Mutations in a minibinder for a DUF5615 family PIN-like protein

Target, a DUF5615 family PIN-like protein from the Terrabacteria group (possibly one domain of it): MLRLLSDENFNGDIVRGLFLRQPDLDLVRVQDVGLRKVDDQAILDWAANNERILLTHDRATMPDFAYERLARGEQMAGLFVVNDRMPVRQVIDELLLLIDCSEQPEWKGVVLYLPL

Starting binder, 82 residues: MEELKRLRKRILLYVKVLKQFFRKAPKGSKLYEALKEALDKTEEFDIDDEENIEEDPEAVKALYKEFQPEYLDVVLERRKQQ

Here is the predicted structure of the unmutated complex.
């Protein structure tokens, strides 16, 4: 089981579909933990401190911030960059593969792009 | 049998992840060669053929042991390598 955090602009249909398929999913949303409208670096800090893999559609800047953290020797639980043009069903299937078939520590310091 | 299906899915996941990193690995690097070797070991195993799910359980376990986590560790901790 993975511990996930979705950023504010992450597609809510994906989140809802994941919970329909796996009701005990350990996912929290940035907006639900009081992080609305915070910058990307603050979101990454929070995710690291709470040991959560961040889900984002932001392929333009979020990966750069993640790599900057790693270059400074700062920890990161993981970053999954989901292409916003993927069919929602495909995203759900690939995320469920990650959730069911991997363990949280495997993604420490990893930036992973979907589609896989 | 459900354990074997999960193991096959895990191998599939690893192959997908390693392919993503292989595309970005500098050609001629130790990382590139390690990833190529790992991916070559999976070619005997048709992980995309869902109709061939009844493969010998010992062959699946042997492939998983050959597909050592150390390849993934090298990729996942590349900033610590060197």
């Amino acid at each position: 089981m993975l511990r996930l955090l979705s950023d504010e602009n992450f597609n809510g249909d994906i989140v809802r579909g994941l919970f329909l398929r796996q009701p005990d999913l350990d996912l929290v949303r940035v907006q639900d933990v009081g992080l609305r409208k915070v910058d990307d670096q603050a979101i990454l800090d929070w995710a690291a401190n709470n040991e959560r893999i961040l889900l984002t559609h932001d392929r333009a800047t979020m990966p750069d911030f993640a790599y900057e953290r790693l270059a400074r020797g700062e920890q990161m639980a993981g970053l999954f960059v989901v292409n916003d043009r993927m069919p929602v069903r495909q995203v759900i299937d690939e995320l469920l593969l990650l959730i069911d078939c991997s363990e949280q520590p495997e993604w420490k310091g990893v930036v992973l792009y979907l589609p896989l | 049998m459900e354990e074997l299906k999960r193991l096959r899915k895990r191998i599939l996941l690893y192959v997908k992840v390693l392919k993503q990193f292989f595309r970005k690995a500098p050609k001629g690097s130790k990382l590139y060669e390690a990833l190529k070797e790992a991916l070559d070991k999976t070619e005997e195993f048709d992980i995309d053929d869902e109709e061939n799910i009844e493969e010998d359980p010992e062959a699946v376990k042997a492939l998983y042991k050959e597909f050592q986590p150390e390849y993934l560790d090298v990729v996942l901790e590349r900033r610590k390598q060197q």

The site on the target combined a nonpolar helical patch (L97, L98, C101), a short helix bearing E106 and W107, and a strand from V110 to Y113. All structures and binding outcomes here came from prediction, and none was measured.

The starting binder met this site with its first helix. Binder R6 and R10 hydrogen-bonded to the backbone of target D100 and C101 and formed salt bridges with E103 and E106, respectively. Binder K9 lay against target C101, L13 against the nonpolar patch, and V17 against W107 and L112. Further along, binder K16 met target L116, and Q20 met Y113.

Variant 1. L13Q/V17A/R78H made predicted binding much weaker than that of the starting design, and the binder could not be placed reliably. Binder L13 had covered target L97, L98 and C101, and V17 had rested on W107 and L112. A polar amide and a shorter side chain probably served these nonpolar surfaces poorly, though the three effects could not be separated.

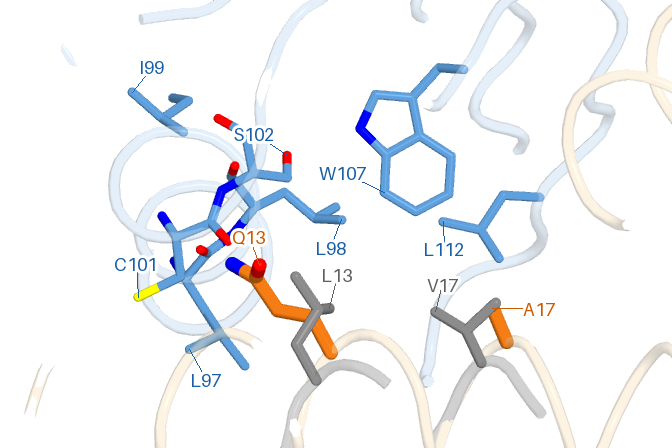
L13Q and V17A laid onto the earlier pose near target L97, L98, C101, W107 and L112, with old side chains gray, new ones orange and target residues blue. Each close-up shows one of several predicted models, with close polar atoms joined by dashes; the text goes by what most predictions agree on, which may be fewer bonds.

Variant 2. K16R/Q20F/L76F was predicted to be strongly deleterious, leaving the binding position uncertain. Binder Q20 had hydrogen-bonded to the backbone of target Y113, which a phenylalanine side chain cannot do. Extra bulk at position 16, beside target L116, or at position 76 in the third helix, near V110, may also have mattered.

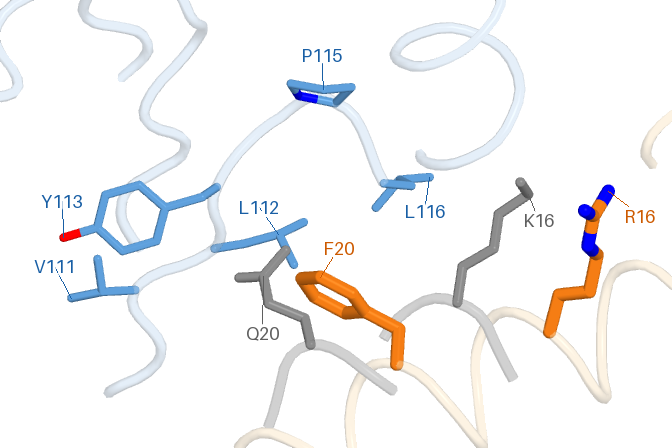
Q20F and K16R with target L112, Y113, P115 and L116.

Variant 3. R6L/Q20E/L76Y left predicted binding about the same. Binder L6 lost the arginine's bonds to target D100 and E103, E20 touched Y113 without the hydrogen bond, and Y76 found no lasting partner. The pose shifted: binder F21 replaced V17 against target L112, while R78 and R79 bonded to the backbone of V111 and P105. These gains may have offset the losses. The starting design was kept.

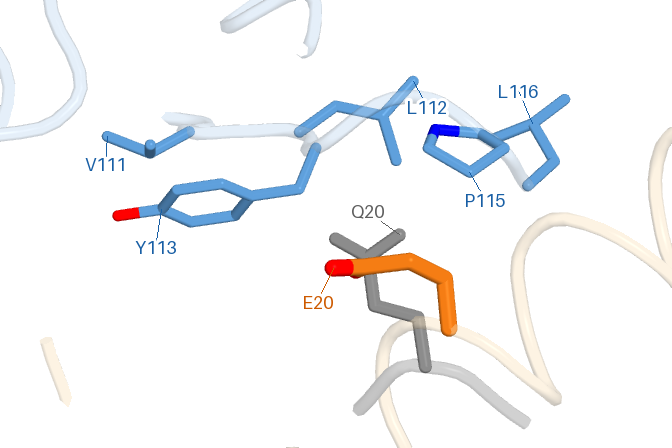
Q20E with target L112, Y113 and P115.

Variant 4. With L13K/R78M/R79Y, predicted binding was far weaker and no dependable pose emerged. In the binder's third helix, R78 had only grazed target Y67 and R79 had no regular partner. The likelier cause was therefore the charge introduced at position 13, where leucine had covered the target's nonpolar patch.

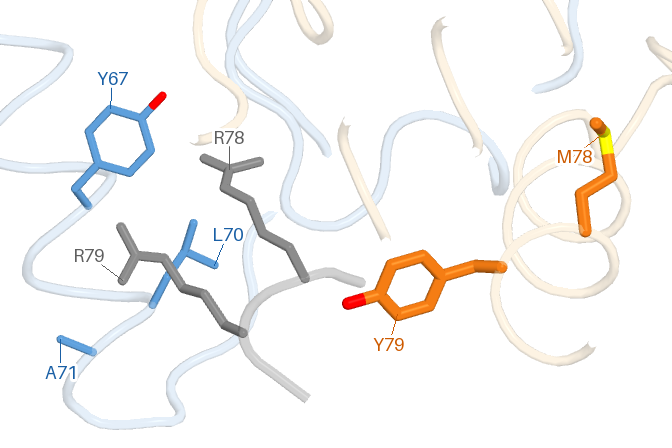
R78M and R79Y laid onto the earlier pose near target Y67, L70 and A71.

Variant 5. L13F/K16S/L76N was predicted to be deleterious, and its placement was unreliable. Phenylalanine kept binder position 13 nonpolar, but its rigid ring may have fitted target L97, L98 and C101 less well than leucine. Serine also removed the long side chain that had reached target L116.

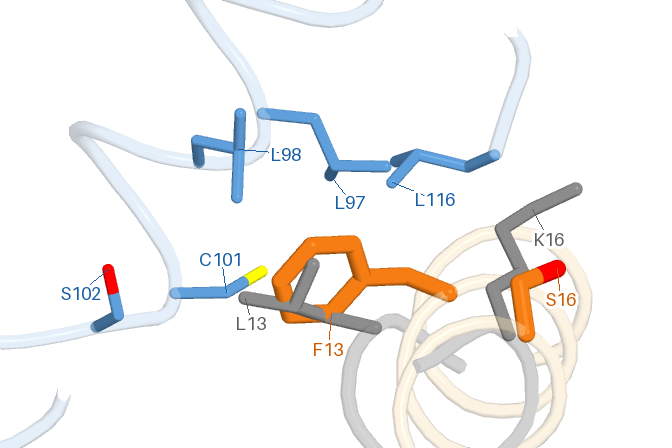
L13F and K16S with target L97, L98, C101 and L116.

Variant 6. L13F/R78F/R79L weakened predicted binding greatly, again without a trustworthy pose. Binder K16 was intact this time, and the two replaced arginines had made little contact. The recurrence of L13F suggested that shape mattered at the target's nonpolar patch, although the lost positive charges could have contributed.

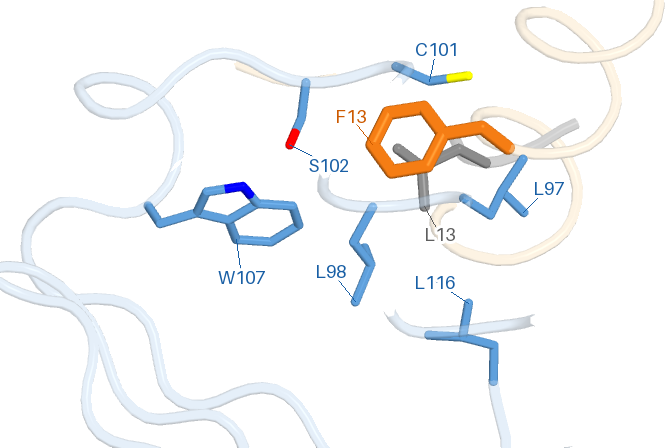
L13F with target L97, L98, C101 and W107.

Variant 7. For V17Q/K24I/L72I, predicted binding was much weaker and the arrangement of the complex was unresolved. Binder K24 and L72 had only brushed target Y113 and E106, whereas V17 had sat against W107 and L112. As with alanine earlier, the result suggested that this surface preferred valine's compact nonpolar bulk.

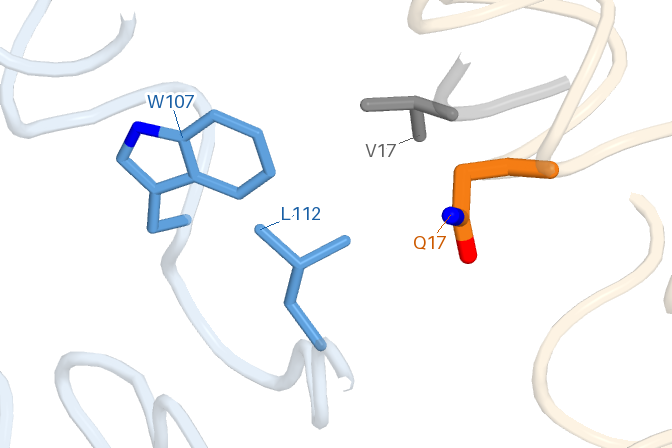
V17Q with target W107 and L112.

Variant 8. R6H/L63A/Q81R was predicted to be neutral and was not carried forward. Binder H6 stayed against target C101 but lost the hydrogen bond to D100 and the salt bridge with E103. Positions 63 and 81 had no persistent target contact before or after. Together with variant 3, this suggested that the polar bonds of R6 were dispensable.

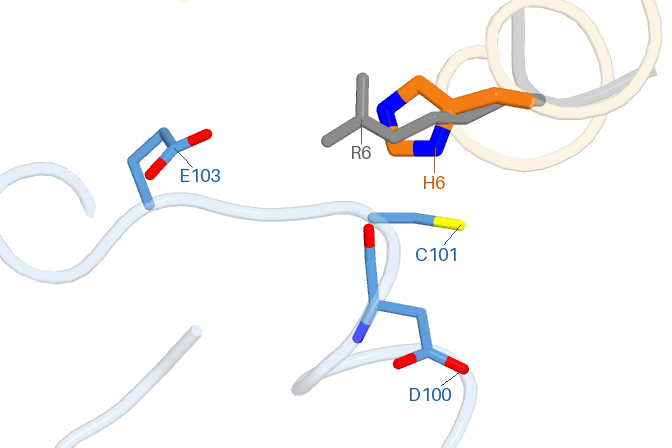
R6H with target D100, C101 and E103.

Variant 9. Y14L/Q20E/F21W brought much weaker predicted binding, with no credible pose. Q20E had been part of a neutral variant, so suspicion fell on the other two mutations. Binder Y14 had lightly touched target E106, and F21 had skimmed V110 to L112. Tryptophan may have crowded that strand, or either mutation may have disturbed the binder's own fold.

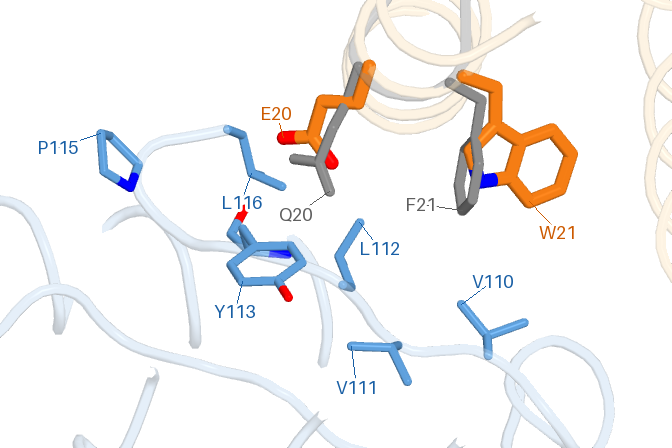
Q20E and F21W laid onto the earlier pose near target V110, V111, L112 and Y113.

Variant 10. R10Q/Q20S/F21L was predicted to be highly deleterious, and the binder's position was left in doubt. Glutamine lacked the charge that had paired binder R10 with target E106. Serine was probably too short to reach the target Y113 backbone, and leucine removed the ring beside the strand. Any of these could have contributed.

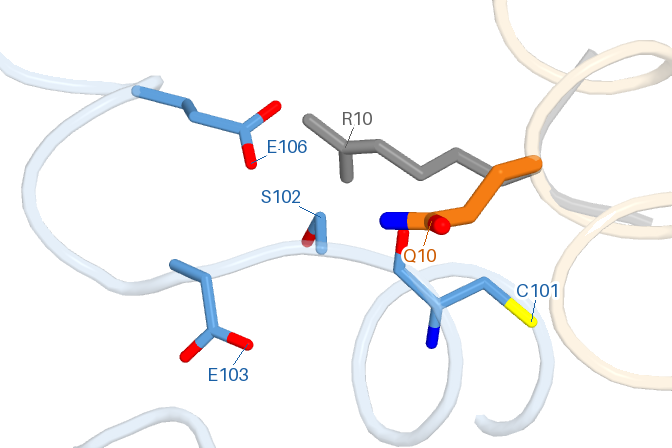
R10Q laid onto the earlier pose near target C101, E103 and E106.

Variant 11. Y14F/Y64F/E66K made predicted binding stronger, and this became the best design so far. Binder position 14 lost its faint contact with target E106, and positions 64 and 66 had no consistent target partner before or after. The pose shifted, however, and binder Y71 gained a hydrogen bond to E106. Removing two hydroxyls and reversing a charge apparently acted indirectly, and no single mutation could be credited.

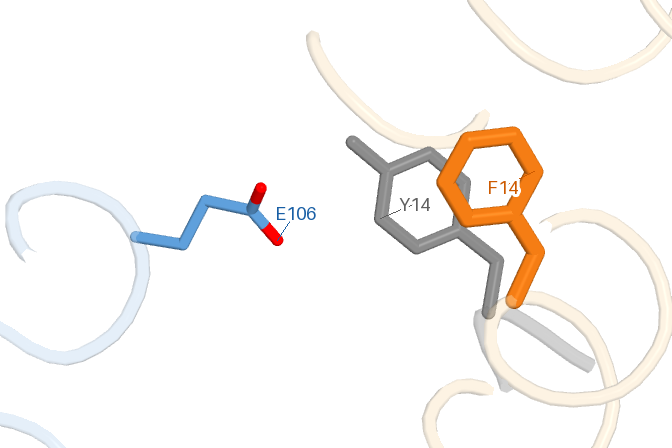
Y14F with target E106.

Variant 12. R10E/Y71M/Q82I gave far weaker predicted binding than variant 11, with no reliable pose. Both binder R10 and Y71 had bonded to target E106. Methionine lacked the tyrosine's hydroxyl, and glutamate put a like charge in place of the salt bridge, probably causing repulsion. The terminal Q82 had only just reached target G109.

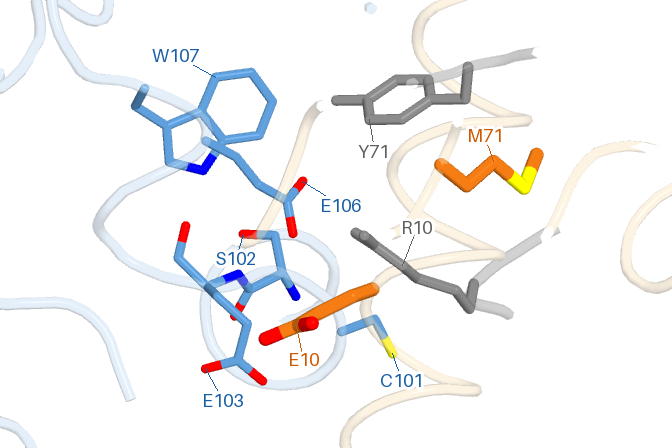
R10E and Y71M laid onto the earlier pose near target C101, E103, E106 and W107.

Variant 13. K9R/R10E/F21Y was also predicted to be strongly deleterious, and the complex could not be modelled with confidence. Binder Y71 was retained, which pointed to the shared charge reversal near target E106. The other mutations could not be cleared, since binder K9 had lain against target L97 and C101, and F21 against the nonpolar V110.

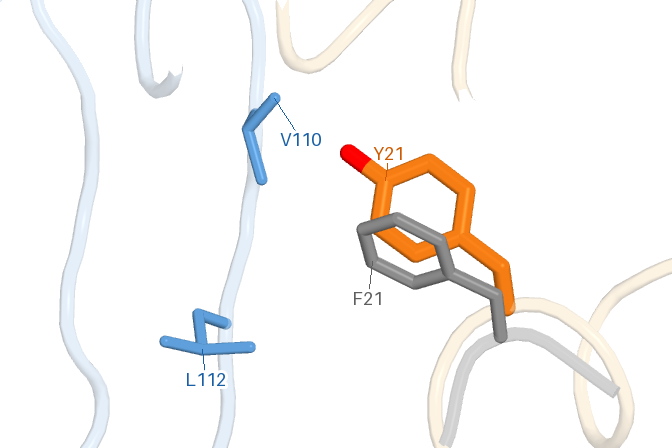
F21Y laid onto the earlier pose near target V110 and L112.

Variant 14. Predicted binding was weaker with R6A/Y71F/R78L. Binder A6 lost the hydrogen bond to the target D100 backbone, F71 lost the one to E106, and L78 gave up light contact with G109 to V111. Because other replacements of R6 had been tolerated, the missing hydroxyl at position 71 was a plausible cause, though alanine may also have been too small.

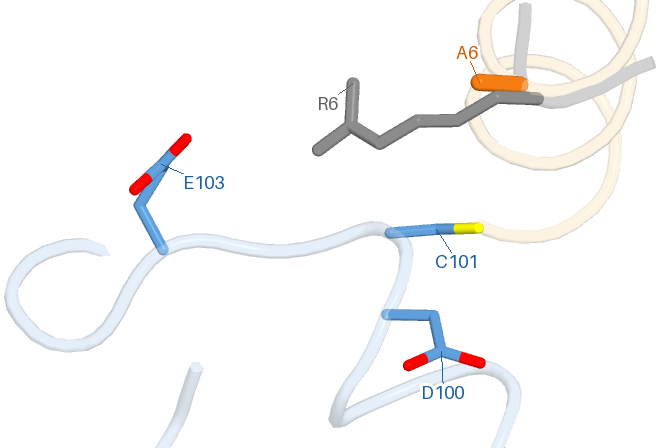
R6A with target D100, C101 and E103.

Variant 15. L13H/R78V/Q82R sharply weakened predicted binding and left the pose uncertain. Binder R78 and Q82 had made only glancing contacts around target G109. Histidine placed a polar ring where leucine had met target L97, L98 and C101, and probably matched neither the shape nor the chemistry of that patch.

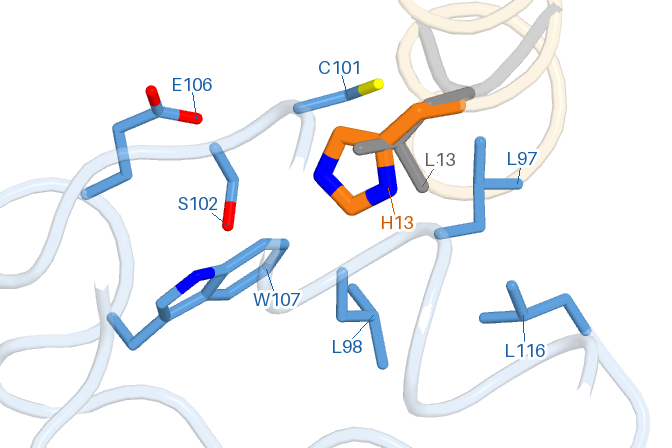
L13H laid onto the earlier pose near target L97, L98, C101 and W107.

Variant 16. R10Q/V75A/Q82A was predicted to be deleterious. Binder Q10 still touched target C101 but lost the backbone hydrogen bond and the E106 salt bridge. As the pose moved, binder K9 left target C101 and Y71 lost its bond to E106. Binder F64, L72, A75 and L76 reached target W107, L70, Y67 and A71, respectively, but this new packing apparently did not make up for the losses.

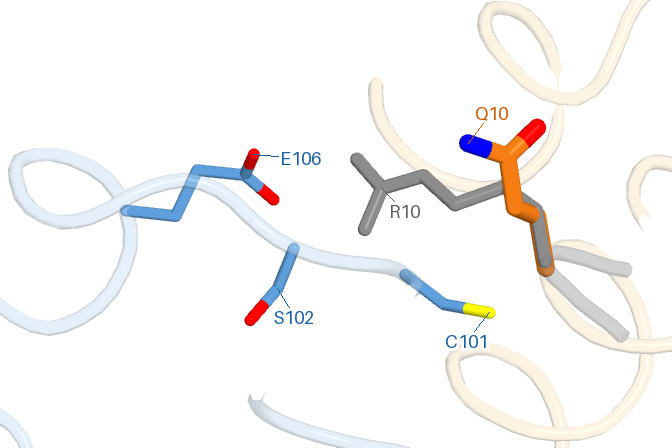
R10Q with target C101, S102 and E106.

Variant 17. With D56T/E58K/V75I, predicted binding was much stronger, making this the best design so far. In the binder's third helix, I75 lay against target Y67, where valine had made no sustained contact. The pose shifted, bringing binder F14 against target S102 and E106 and R6 against C101, while the F21 contact with V110 and the Y71 bond to E106 disappeared. Positions 56 and 58 remained off the interface, but their more positive charge may have suited the acidic site. The gain could be assigned only to the three mutations together.

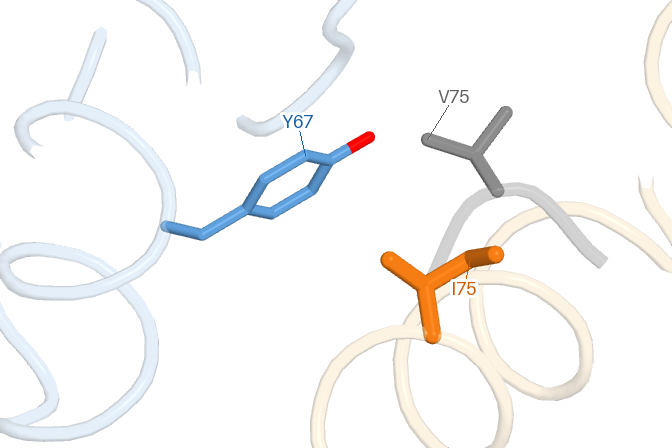
V75I with target Y67, the old binder laid onto the new pose.

Variant 18. E2A/I47N/P69V gave weaker predicted binding than variant 17. None of these binder positions, in the first helix, a loop and the third helix, had a lasting target contact before or after. Yet binder F14 lost contact with target S102 and W107, and Q68 lost its hydrogen bond to the G109 backbone. Direct contacts did not explain this, and a change in the binder's own packing was one possibility.

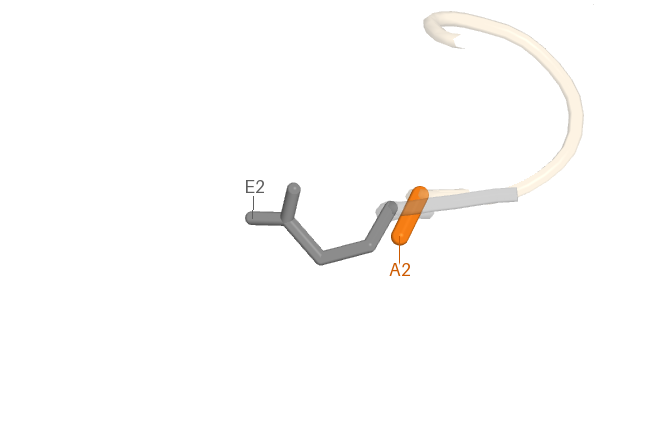
E2A, with no target residue close enough to be drawn.

The best design overall was variant 17, which carried Y14F/D56T/E58K/Y64F/E66K/V75I. Its predicted binding was much stronger than that of the starting design, and its interface was modelled with confidence.

Final sequence: MEELKRLRKRILLFVKVLKQFFRKAPKGSKLYEALKEALDKTEEFDIDDEENIEETPKAVKALFKKFQPEYLDVILERRKQQ

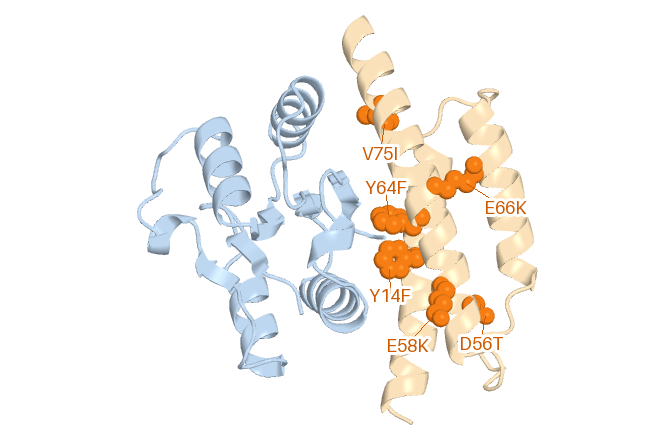
The whole final complex, with the target pale blue, the binder pale orange and side chains that differ from the start as orange spheres.

The predictions favored a first helix with a nonpolar centre: leucine at binder position 13 against target L97, L98 and C101, valine at 17 against W107 and L112, and, in the best design, phenylalanine at 14 against S102, E106 and W107. They also favored arginine at 10, bonded to the target C101 backbone and E106. Binder K9, K16, Q20 and K24 lined the edges, while position 6 appeared able to give up its polar bonds.

The best design engaged its third helix as well. Binder K61 paired with target E106, F64 met W107, and Q68 bonded to the G109 backbone. Nonpolar L72, I75 and L76 covered target Y67, L70 and A71, and R79 formed a salt bridge with D64.

Since mutations always came in groups, the preferences at single positions remained inferences. The predictions argued against polar, charged or aromatic side chains at binder position 13, smaller or polar ones at 17, and neutral or acidic ones at 10. Every variant that replaced F21 also had much weaker predicted binding, so it was safest left alone. Even positions away from the target needed care, as mutations there could alter the modelled interface.